# Computed Sequence Variants of a Helical Minibinder Against a 4-Vinyl Reductase Domain Protein

The chosen site on this target is chemically mixed: greasy isoleucines lie among arginines, a lysine and several acids. A binder must cover the greasy patches while setting the right charge against each charged neighbor. The target is a 4-vinyl reductase 4VR domain-containing protein from Alphaproteobacteria, and the binder is an 82-residue helical minibinder. Structures and binding effects alike are model predictions; nothing here has been measured in the laboratory.

Target sequence: MDLSRSFHQRLSITPKKGEMRDGAIRYLMMRPDVLMGMFARLDGHTRSEALAALTASVAENGGKSVKAYRDSGATDPGAMMQTIADTSAELGWGIWSFDTIGPDRIEVSVENSPFAVAFGVSDRPICAPIKGMLSAIGPLLLDCATVEVTEITCHAEIGGGPCRFTLKGSNS

Starting binder sequence: SRSARERLADAFRRGPRGDSRDPERLRRLANDVMDAVNERWRRSGGSSEAEALMDEIDVGVRAAVRQRNIEALEVLLELARE

Co-folded model of the target and the binder:
């Protein structure tokens, strides 16, 4: 993976195969209203479980992307933050801003989250894919084996503004 | 003379009040609380007291927003600014 090239420059689209790739990583385009509409059809407890499963899947499989970025030159926290923010914008995952507030704490603000915007009105935070990706990068960013990610405020829940997340390293 | 934490506990016990249907005010207060505690942490030079307060504020904001509890957010803002 050549990080001197943007995500859009690396993306290979092969219509004869019906396939999109960034190297070994396959992507698909999916409308966020289609994806979030699935969760909107679920009631409270089932929705919470489904969103948690999505977060876990993104954390596990997004960890493969994190490893690929590190192996390609995003080796320190600042480089990783920049790579993730740039790639997220190109993926249509909104505009991510990182604020380091201490040795074990980072705040992340995400403007224009497609998940929150497409979901509409929620009685709870619903940006599960973003939470998952932050969970995947958190250990590198904070140099902690355990990092808790919480969506403190969500655009869908409070009727506007950015989605705000806290990453907290769990050290003794 | 009651502490902010005592007033906060009371606000959560009472739950949301008549202005709980003002989503713009709810949103502004939630963001103001988070910004205020971050500023306080920076001014403290990252003290352990400010870090503990930030953890408390995170929990409080999450709970207050879930309840649409504007009074609780107002008290959290006072707590963050003290």
């Amino acid at each position: 993976m050549d990080l001197s090239r943007s995500f859009h420059q690396r993306l290979s689209i092969t219509p004869k195969k019906g396939e999109m790739r960034d190297g070994a990583i396959r992507y698909l385009m999916m409308r966020p209203d289609v994806l979030m509409g699935m969760f909107a059809r679920l009631d409270g407890h089932t929705r919470s479980e489904a969103l948690a499963a999505l977060t876990a899947s993104v954390a596990e499989n997004g960890g493969k992307s994190v490893k690929a970025y590190r192996d390609s030159g995003a080796t320190d926290p600042g480089a990783m933050m920049q790579t993730i923010a740039d790639t997220s914008a190109e993926l249509g995952w909104g505009i991510w801003s990182f604020d380091t507030i201490g040795p074990d704490r980072i705040e992340v603000s995400v403007e224009n989250s497609p998940f929150a915007v497409a979901f509409g009105v929620s009685d709870r935070p619903i940006c599960a894919p973003i939470k998952g990706m932050l969970s995947a990068i958190g250990p590198l960013l904070l140099d902690c084996a355990t990092v808790e990610v919480t969506e403190i405020t969500c655009h869908a829940e409070i009727g506007g503004g950015p989605c705000r997340f806290t990453l907290k390293g769990s050290n003794s | 003379s009651r502490s902010a934490r005592e007033r906060l506990a009371d606000a959560f016990r009472r739950g949301p009040r008549g202005d709980s249907r003002d989503p713009e005010r709810l949103r502004r207060l939630a963001n103001d609380v988070m910004d205020a505690v971050n500023e306080r942490w920076r001014r403290s030079g990252g003290s352990s007291e400010a870090e503990a307060l930030m953890d408390e504020i995170d929990v409080g904001v999450r709970a207050a927003v879930r309840q649409r509890n504007i009074e609780a957010l107002e008290v959290l803002l006072e707590l963050a600014r003290e």

Two binder helices form most of the starting interface. On helix 2, Arg27 lies against the target's Ile158 and Gly160, Asn31 hydrogen-bonds to Arg164, Met34 covers Ile152 and Arg164, and Asp35 forms a salt bridge with Arg164. Farther along, Asn38 and Trp41 meet Ile101, and Arg42 pairs with Asp99. On helix 3, Asp55 and Asp58 face the target's Arg105, Val61 covers Ile152, and Arg62 pairs with Glu157. Binder Glu51 sits close to the target's Asp104, a like charge. Each variant below is compared with the working design, meaning the best design so far.

1. The first variant puts lysine in place of Arg27, glutamine in place of Asp58 and tyrosine in place of Arg62, all in the binder. Predicted affinity decreases sharply, and the working design stays as it was. Lys27 keeps its contacts with the target's Ile158 and Gly160. Gln58 touches Thr166 but loses the salt bridge with Arg105, while Tyr62 keeps Pro125 and Ile152 but loses the salt bridge with Glu157. The loss of two charge pairs probably contributes, though the three replacements cannot be separated.

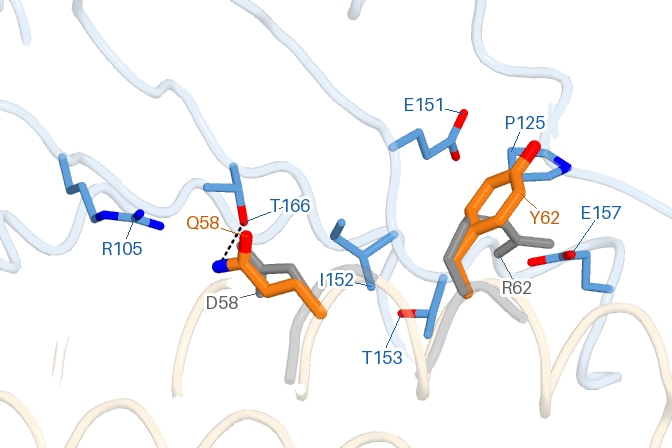
Close-up of tyrosine in place of Arg62 and glutamine in place of Asp58, with the old side chains gray, the new ones orange and target residues including Arg105, Ile152, Glu157 and Thr166 blue. Here and below, any dashes link polar atoms that lie close in one sampled model; the discussion ignores those that don't recur across predictions.

2. Here methionine replaces Arg27, arginine replaces Asn31 and glutamate replaces Asp55. The combination is predicted to be very harmful and is not kept. The model settles on no reliable placement, so the new contacts cannot be read. In the working design, Arg27 rests on the target's Ile158 and Gly160, Asn31 hydrogen-bonds to Arg164, and Asp55 bridges Arg105 and Lys168. One likely problem is Arg31, which would bring a second positive charge toward the target's Arg164.

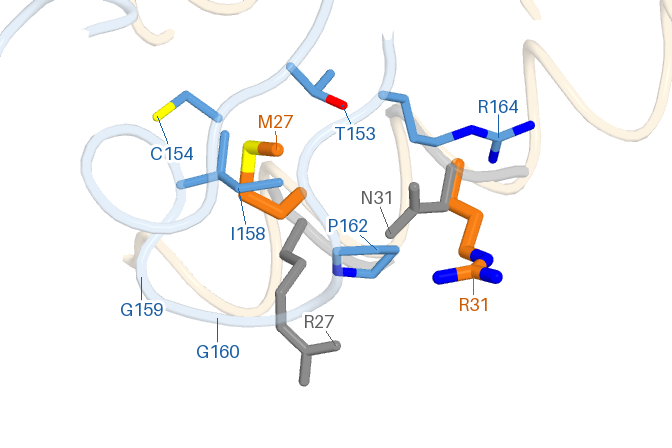
Close-up of methionine in place of Arg27 and arginine in place of Asn31, laid onto the earlier design's pose, with target residues including Ile158, Gly160 and Arg164.

3. A single replacement puts phenylalanine in place of Leu26, on helix 2. The predicted effect is positive, and Phe26 joins the working design. Leu26 has no lasting contact with the target, whereas Phe26 rests against Ile158. The larger nonpolar side chain probably covers more of this greasy spot. Elsewhere, Asp58 gains a hydrogen bond to Thr166 and Asn38 loses its contact with Ile101.

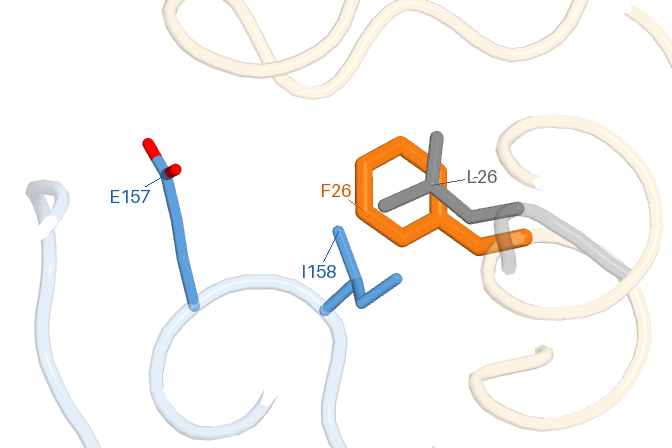
Close-up of phenylalanine in place of Leu26, with the target's Glu157 and Ile158.

4. Two tyrosines enter together, one in place of Phe26 and one in place of Asp55. Predicted affinity falls steeply, so Phe26 and Asp55 remain. No trustworthy pose emerges to show what the tyrosines do. Before the change, Phe26 covers the target's Ile158 and Asp55 bridges Arg105 and Lys168. Tyr26 adds a polar group at a greasy contact and Tyr55 removes a negative charge; either could matter, and this variant does not say which.

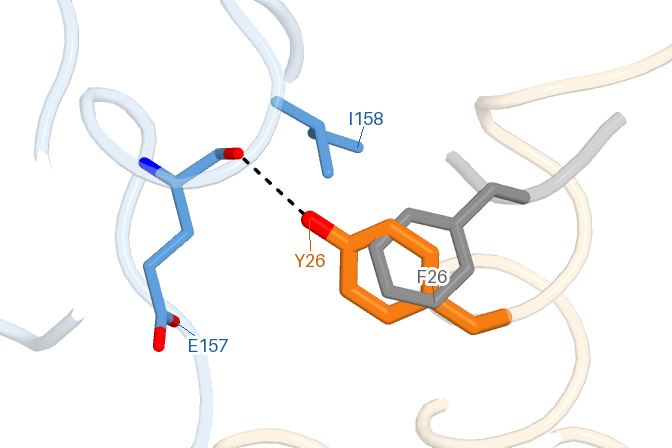
Close-up of tyrosine in place of Phe26, with the target's Glu157 and Ile158.

5. This variant combines lysine in place of Arg27, tyrosine in place of Trp41 and arginine in place of Glu51. Together they are predicted to be harmless, with no gain to carry forward. Lys27 still touches Ile158 and Gly160 but loses a hydrogen bond to the backbone of Gly159. Tyr41 keeps Ile101 and adds Gly102 and a hydrogen bond to Asp104. Arg51 turns a like-charge approach to Asp104 into a salt bridge. Contacts lost elsewhere, by Met54 to Ile101 and by Asp58 to Thr166, may offset these gains.

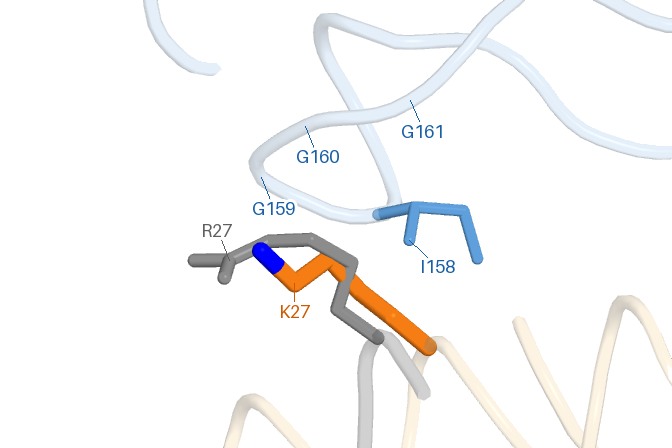
Close-up of lysine in place of Arg27, with the target's Ile158, Gly159, Gly160 and Gly161.

6. Asparagine in place of Asp35 is the only replacement. It is predicted to be harmful, and Asp35 stays. The aspartate forms a salt bridge with the target's Arg164; the asparagine, nearly the same size, manages only a hydrogen bond. The backbone hydrogen bond from binder Asn31 to Arg164 also disappears. Loss of the negative charge is the likeliest reason.

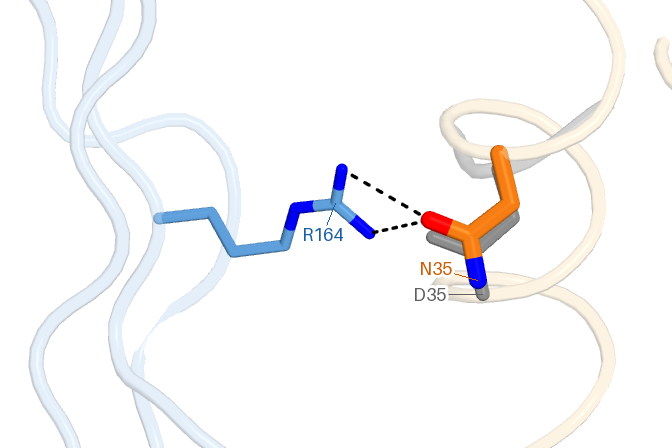
Close-up of asparagine in place of Asp35, with the target's Arg164.

7. Glutamate in place of Pro23, asparagine in place of Ala30 and tyrosine in place of Arg62 make up the next variant. Its predicted effect is strongly negative, and none of the three is retained. The predicted placement is too uncertain to read new contacts. In the working design, Pro23 only grazes the target's Ile158, Ala30 sits against it, and Arg62 pairs with Glu157 while touching Pro125 and Ile152. Tyrosine cannot replace that charge pair, but the blame may be shared.

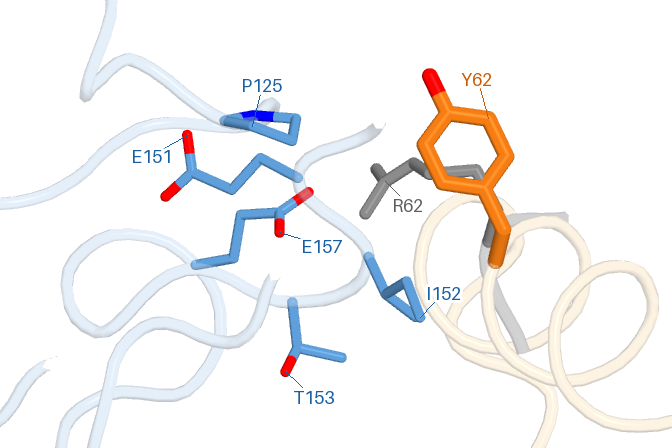
Close-up of tyrosine in place of Arg62, with target residues including Pro125, Ile152 and Glu157.

8. Threonine takes the place of Asn31, alone. The replacement is predicted to be harmless, and the working design keeps its asparagine. Asn31 reaches the target's Arg164 through a backbone hydrogen bond, which the variant loses; Thr31 makes only marginal contact with Ile158 and Arg164. Asp35 still holds Arg164 by its salt bridge, which may be why the loss costs little.

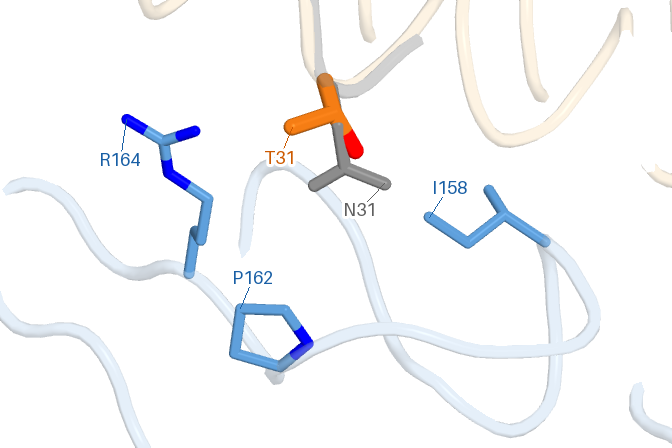
Close-up of threonine in place of Asn31, with the target's Ile158, Pro162 and Arg164.

9. Histidine in place of Phe26 is tested by itself. Predicted affinity decreases greatly, and Phe26 is kept. Phenylalanine rests firmly on the target's Ile158, while histidine hardly reaches it. Both rings are aromatic, but histidine is smaller and more polar, which probably suits a greasy neighbor less well.

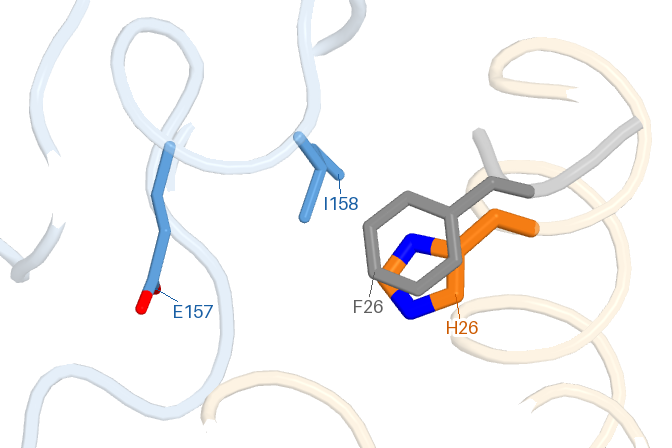
Close-up of histidine in place of Phe26, with the target's Glu157 and Ile158.

10. Three neighbors on helix 2 change at once: tryptophan replaces Phe26, glutamate replaces Ala30 and glutamate replaces Asn31. The set is predicted to be very harmful and is set aside. Trp26 still covers the target's Ile158, Glu30 reaches Thr153 and Arg164, and Glu31 forms a salt bridge with Arg164. Yet the binder shifts on the target, Asp35 loses its own bridge to Arg164, and Met34 leaves Ile152. The new charge pair seems to displace good contacts rather than add to them.

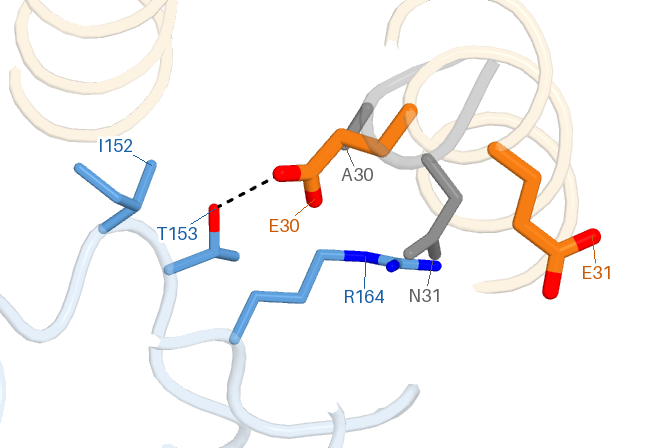
Close-up of glutamates in place of Ala30 and Asn31, with the old binder laid onto the new pose and the target's Ile152, Thr153 and Arg164.

11. Leucine in place of Ala30 is paired with isoleucine in place of Arg62. The predicted effect is severely negative, and both original residues stay. Leu30 moves from the target's Ile158 to Thr153, and Met34 loses Ile152 and Arg164. Ile62 still touches Ile152 but gives up Pro125, the hydrogen bond to the backbone of Ile152 and the salt bridge with Glu157. A nonpolar side chain leaves Glu157 without its charge partner, a probable but not isolated cause.

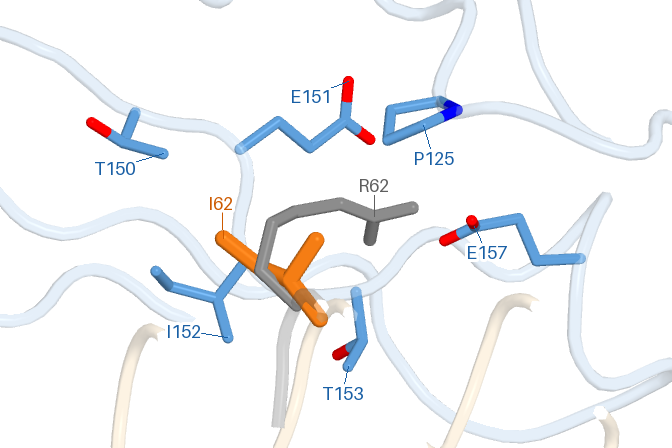
Close-up of isoleucine in place of Arg62, with target residues including Pro125, Ile152 and Glu157.

12. Tyrosine in place of Pro23 is a lone change near the start of helix 2. It is predicted to be harmful, so the proline remains. Pro23 merely brushes the target's Ile158, while Tyr23 makes fuller contact with Ile158 and Gly159. The contacts alone would suggest a gain, and they do not explain the result.

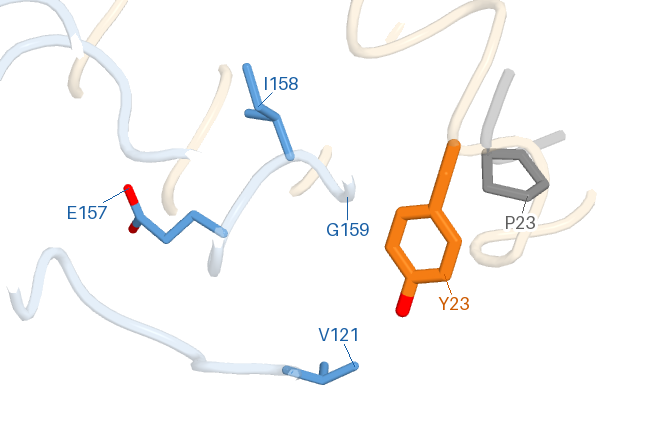
Close-up of tyrosine in place of Pro23, with the target's Val121, Glu157, Ile158 and Gly159.

13. On helix 3, glycine stands in place of Val61. Predicted affinity drops heavily, and Val61 is retained. Valine covers the target's Ile152; glycine, with no side chain, touches nothing there. Asp55 also loses its bridge to Arg105, and Val65 loses Ile158. The missing nonpolar contact is a likely cause, and glycine may also loosen the helix.

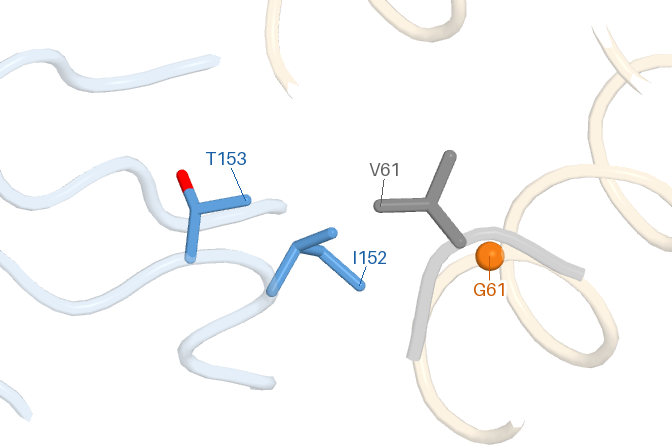
Close-up of glycine in place of Val61, with the target's Ile152 and Thr153.

14. This variant brings leucine in place of Met34, phenylalanine in place of Trp41 and aspartate in place of Glu51. The trio is predicted to be helpful, and all three replacements enter the working design. Leu34 keeps Ile152 and Arg164, and Phe41 keeps Ile101 while adding Arg105. Asp51 remains near the like-charged Asp104 but now forms salt bridges with Arg105 and Lys168. Those new charge pairs may account for much of the gain, though the three are not tested apart.

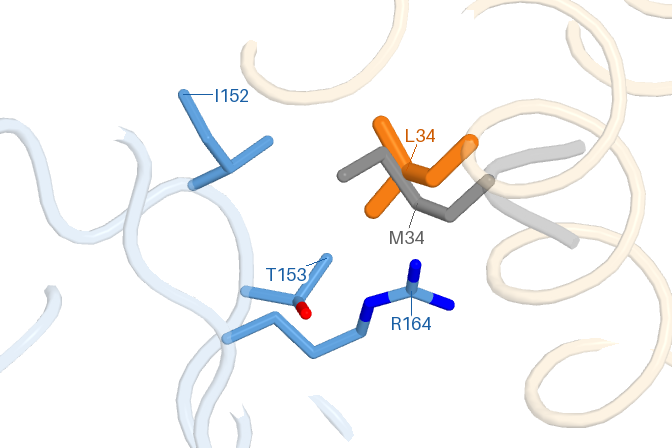
Close-up of leucine in place of Met34, with the target's Ile152, Thr153 and Arg164.

15. Glutamate replaces Asn38, with nothing else altered. The replacement is predicted to be harmful, and Asn38 stays. Both residues touch the target's Ile101, and Glu38 gains a salt bridge with Arg164. However, it also lies close to Asp99 and Glu107, both negative, and repulsion there probably outweighs the new pair. Phe26 also loses its contact with Ile158.

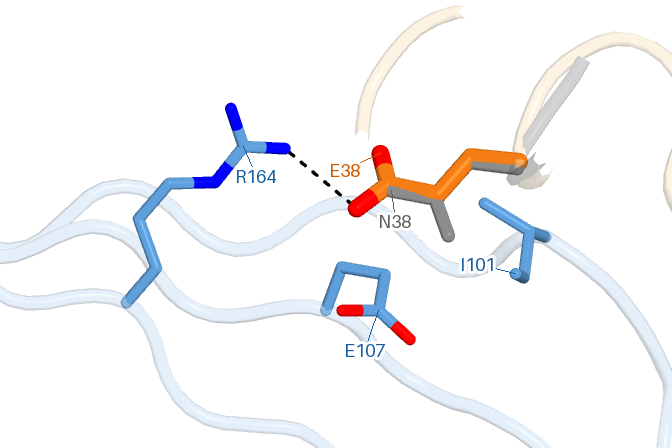
Close-up of glutamate in place of Asn38, with the target's Ile101, Glu107 and Arg164.

16. Three residues return to their starting identities: leucine in place of Phe26, tryptophan in place of Phe41 and glutamate in place of Asp51. Predicted affinity decreases, and the working design is unchanged. Leu26 no longer holds the target's Ile158. Trp41 keeps Ile101 but exchanges Arg105 for Gly102, and Glu51 loses the salt bridges with Arg105 and Lys168. The lost nonpolar contact and charge pairs both fit the decline, without showing which weighs more.

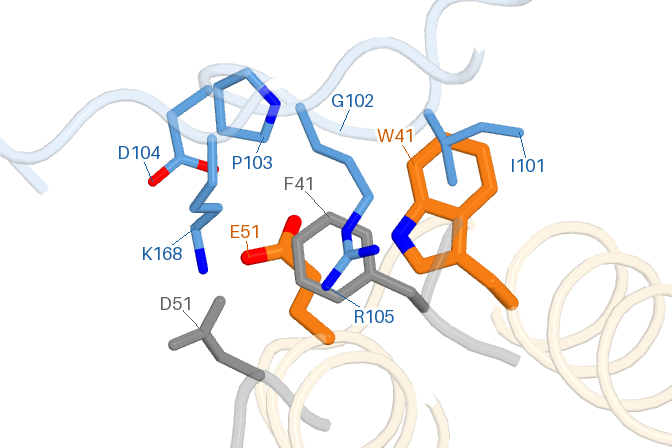
Close-up of tryptophan in place of Phe41 and glutamate in place of Asp51, with target residues including Ile101, Asp104, Arg105 and Lys168.

17. Tyrosine in place of Phe41 arrives with histidine in place of Asp58. The predicted effect is positive, and both join the working design. Tyr41 keeps the target's Ile101 and Arg105 and adds Gly102. His58 keeps Ile152 and adds Thr166, and Val65 regains Ile158. The broader contact probably helps, but the share owed to each replacement is unknown.

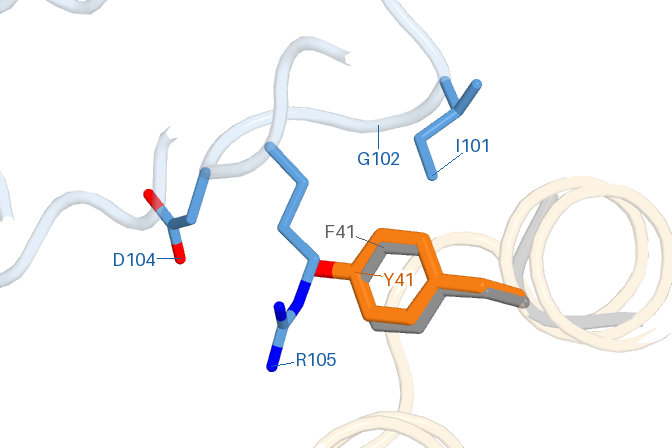
Close-up of tyrosine in place of Phe41, with the target's Ile101, Gly102, Asp104 and Arg105.

18. Tyrosine in place of Asp55 is now tried on its own. It is predicted to be harmless, and Asp55 is kept. The aspartate's salt bridges with the target's Arg105 and Lys168 vanish, and Tyr55 finds no lasting contact. Asp51 still pairs with the same two residues, which may cushion the loss.

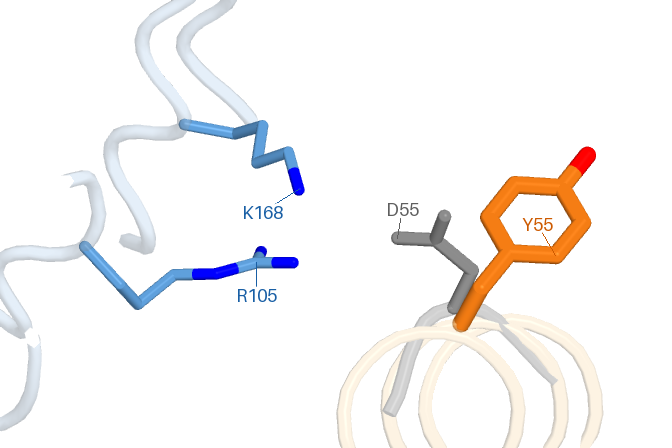
Close-up of tyrosine in place of Asp55, with the target's Arg105 and Lys168.

The best design overall is the one reached with Tyr41 and His58. It differs from the start by Phe26, Leu34, Tyr41, Asp51 and His58, and its predicted affinity is far higher than that of the starting design.

Final binder sequence: SRSARERLADAFRRGPRGDSRDPERFRRLANDVLDAVNERYRRSGGSSEADALMDEIHVGVRAAVRQRNIEALEVLLELARE

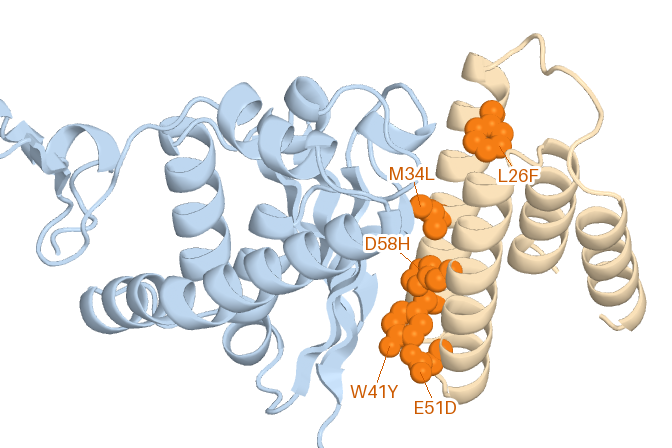
The whole final complex, with the target pale blue, the binder pale orange and the side chains that differ from the start shown as orange spheres.

What this target wants, as far as the predictions go, is nonpolar cover over its isoleucines and a matching charge at each charged residue. Near Ile158, position 26 favors phenylalanine; histidine alone is predicted to be very harmful, and tyrosine fares badly in company. Position 23 favors proline over tyrosine. Position 30 is best left as alanine, since every larger residue there belongs to a harmful combination. Over Ile152, valine at 61 matters and glycine is to be avoided, while leucine serves well at 34. Against Ile101, position 41 accepts tryptophan, phenylalanine or tyrosine, and tyrosine is in the best design.

Among the charges, Asp35 should stay negative to hold Arg164. Asp51 appears well suited to Arg105 and Lys168, whereas Asp55 looks dispensable once Asp51 is present. Arg62 faces Glu157, and each uncharged replacement there falls within a harmful combination, so keeping it is prudent but not proven. Asn38 should not become glutamate, because acids lie close by. Position 31 tolerates threonine, while charged residues there appear only in harmful sets. Histidine at 58 has support only alongside Tyr41. The broader lesson is that a new contact is not a gain in itself: the predictions favor replacements that add contact without disturbing neighbors or bringing like charges together.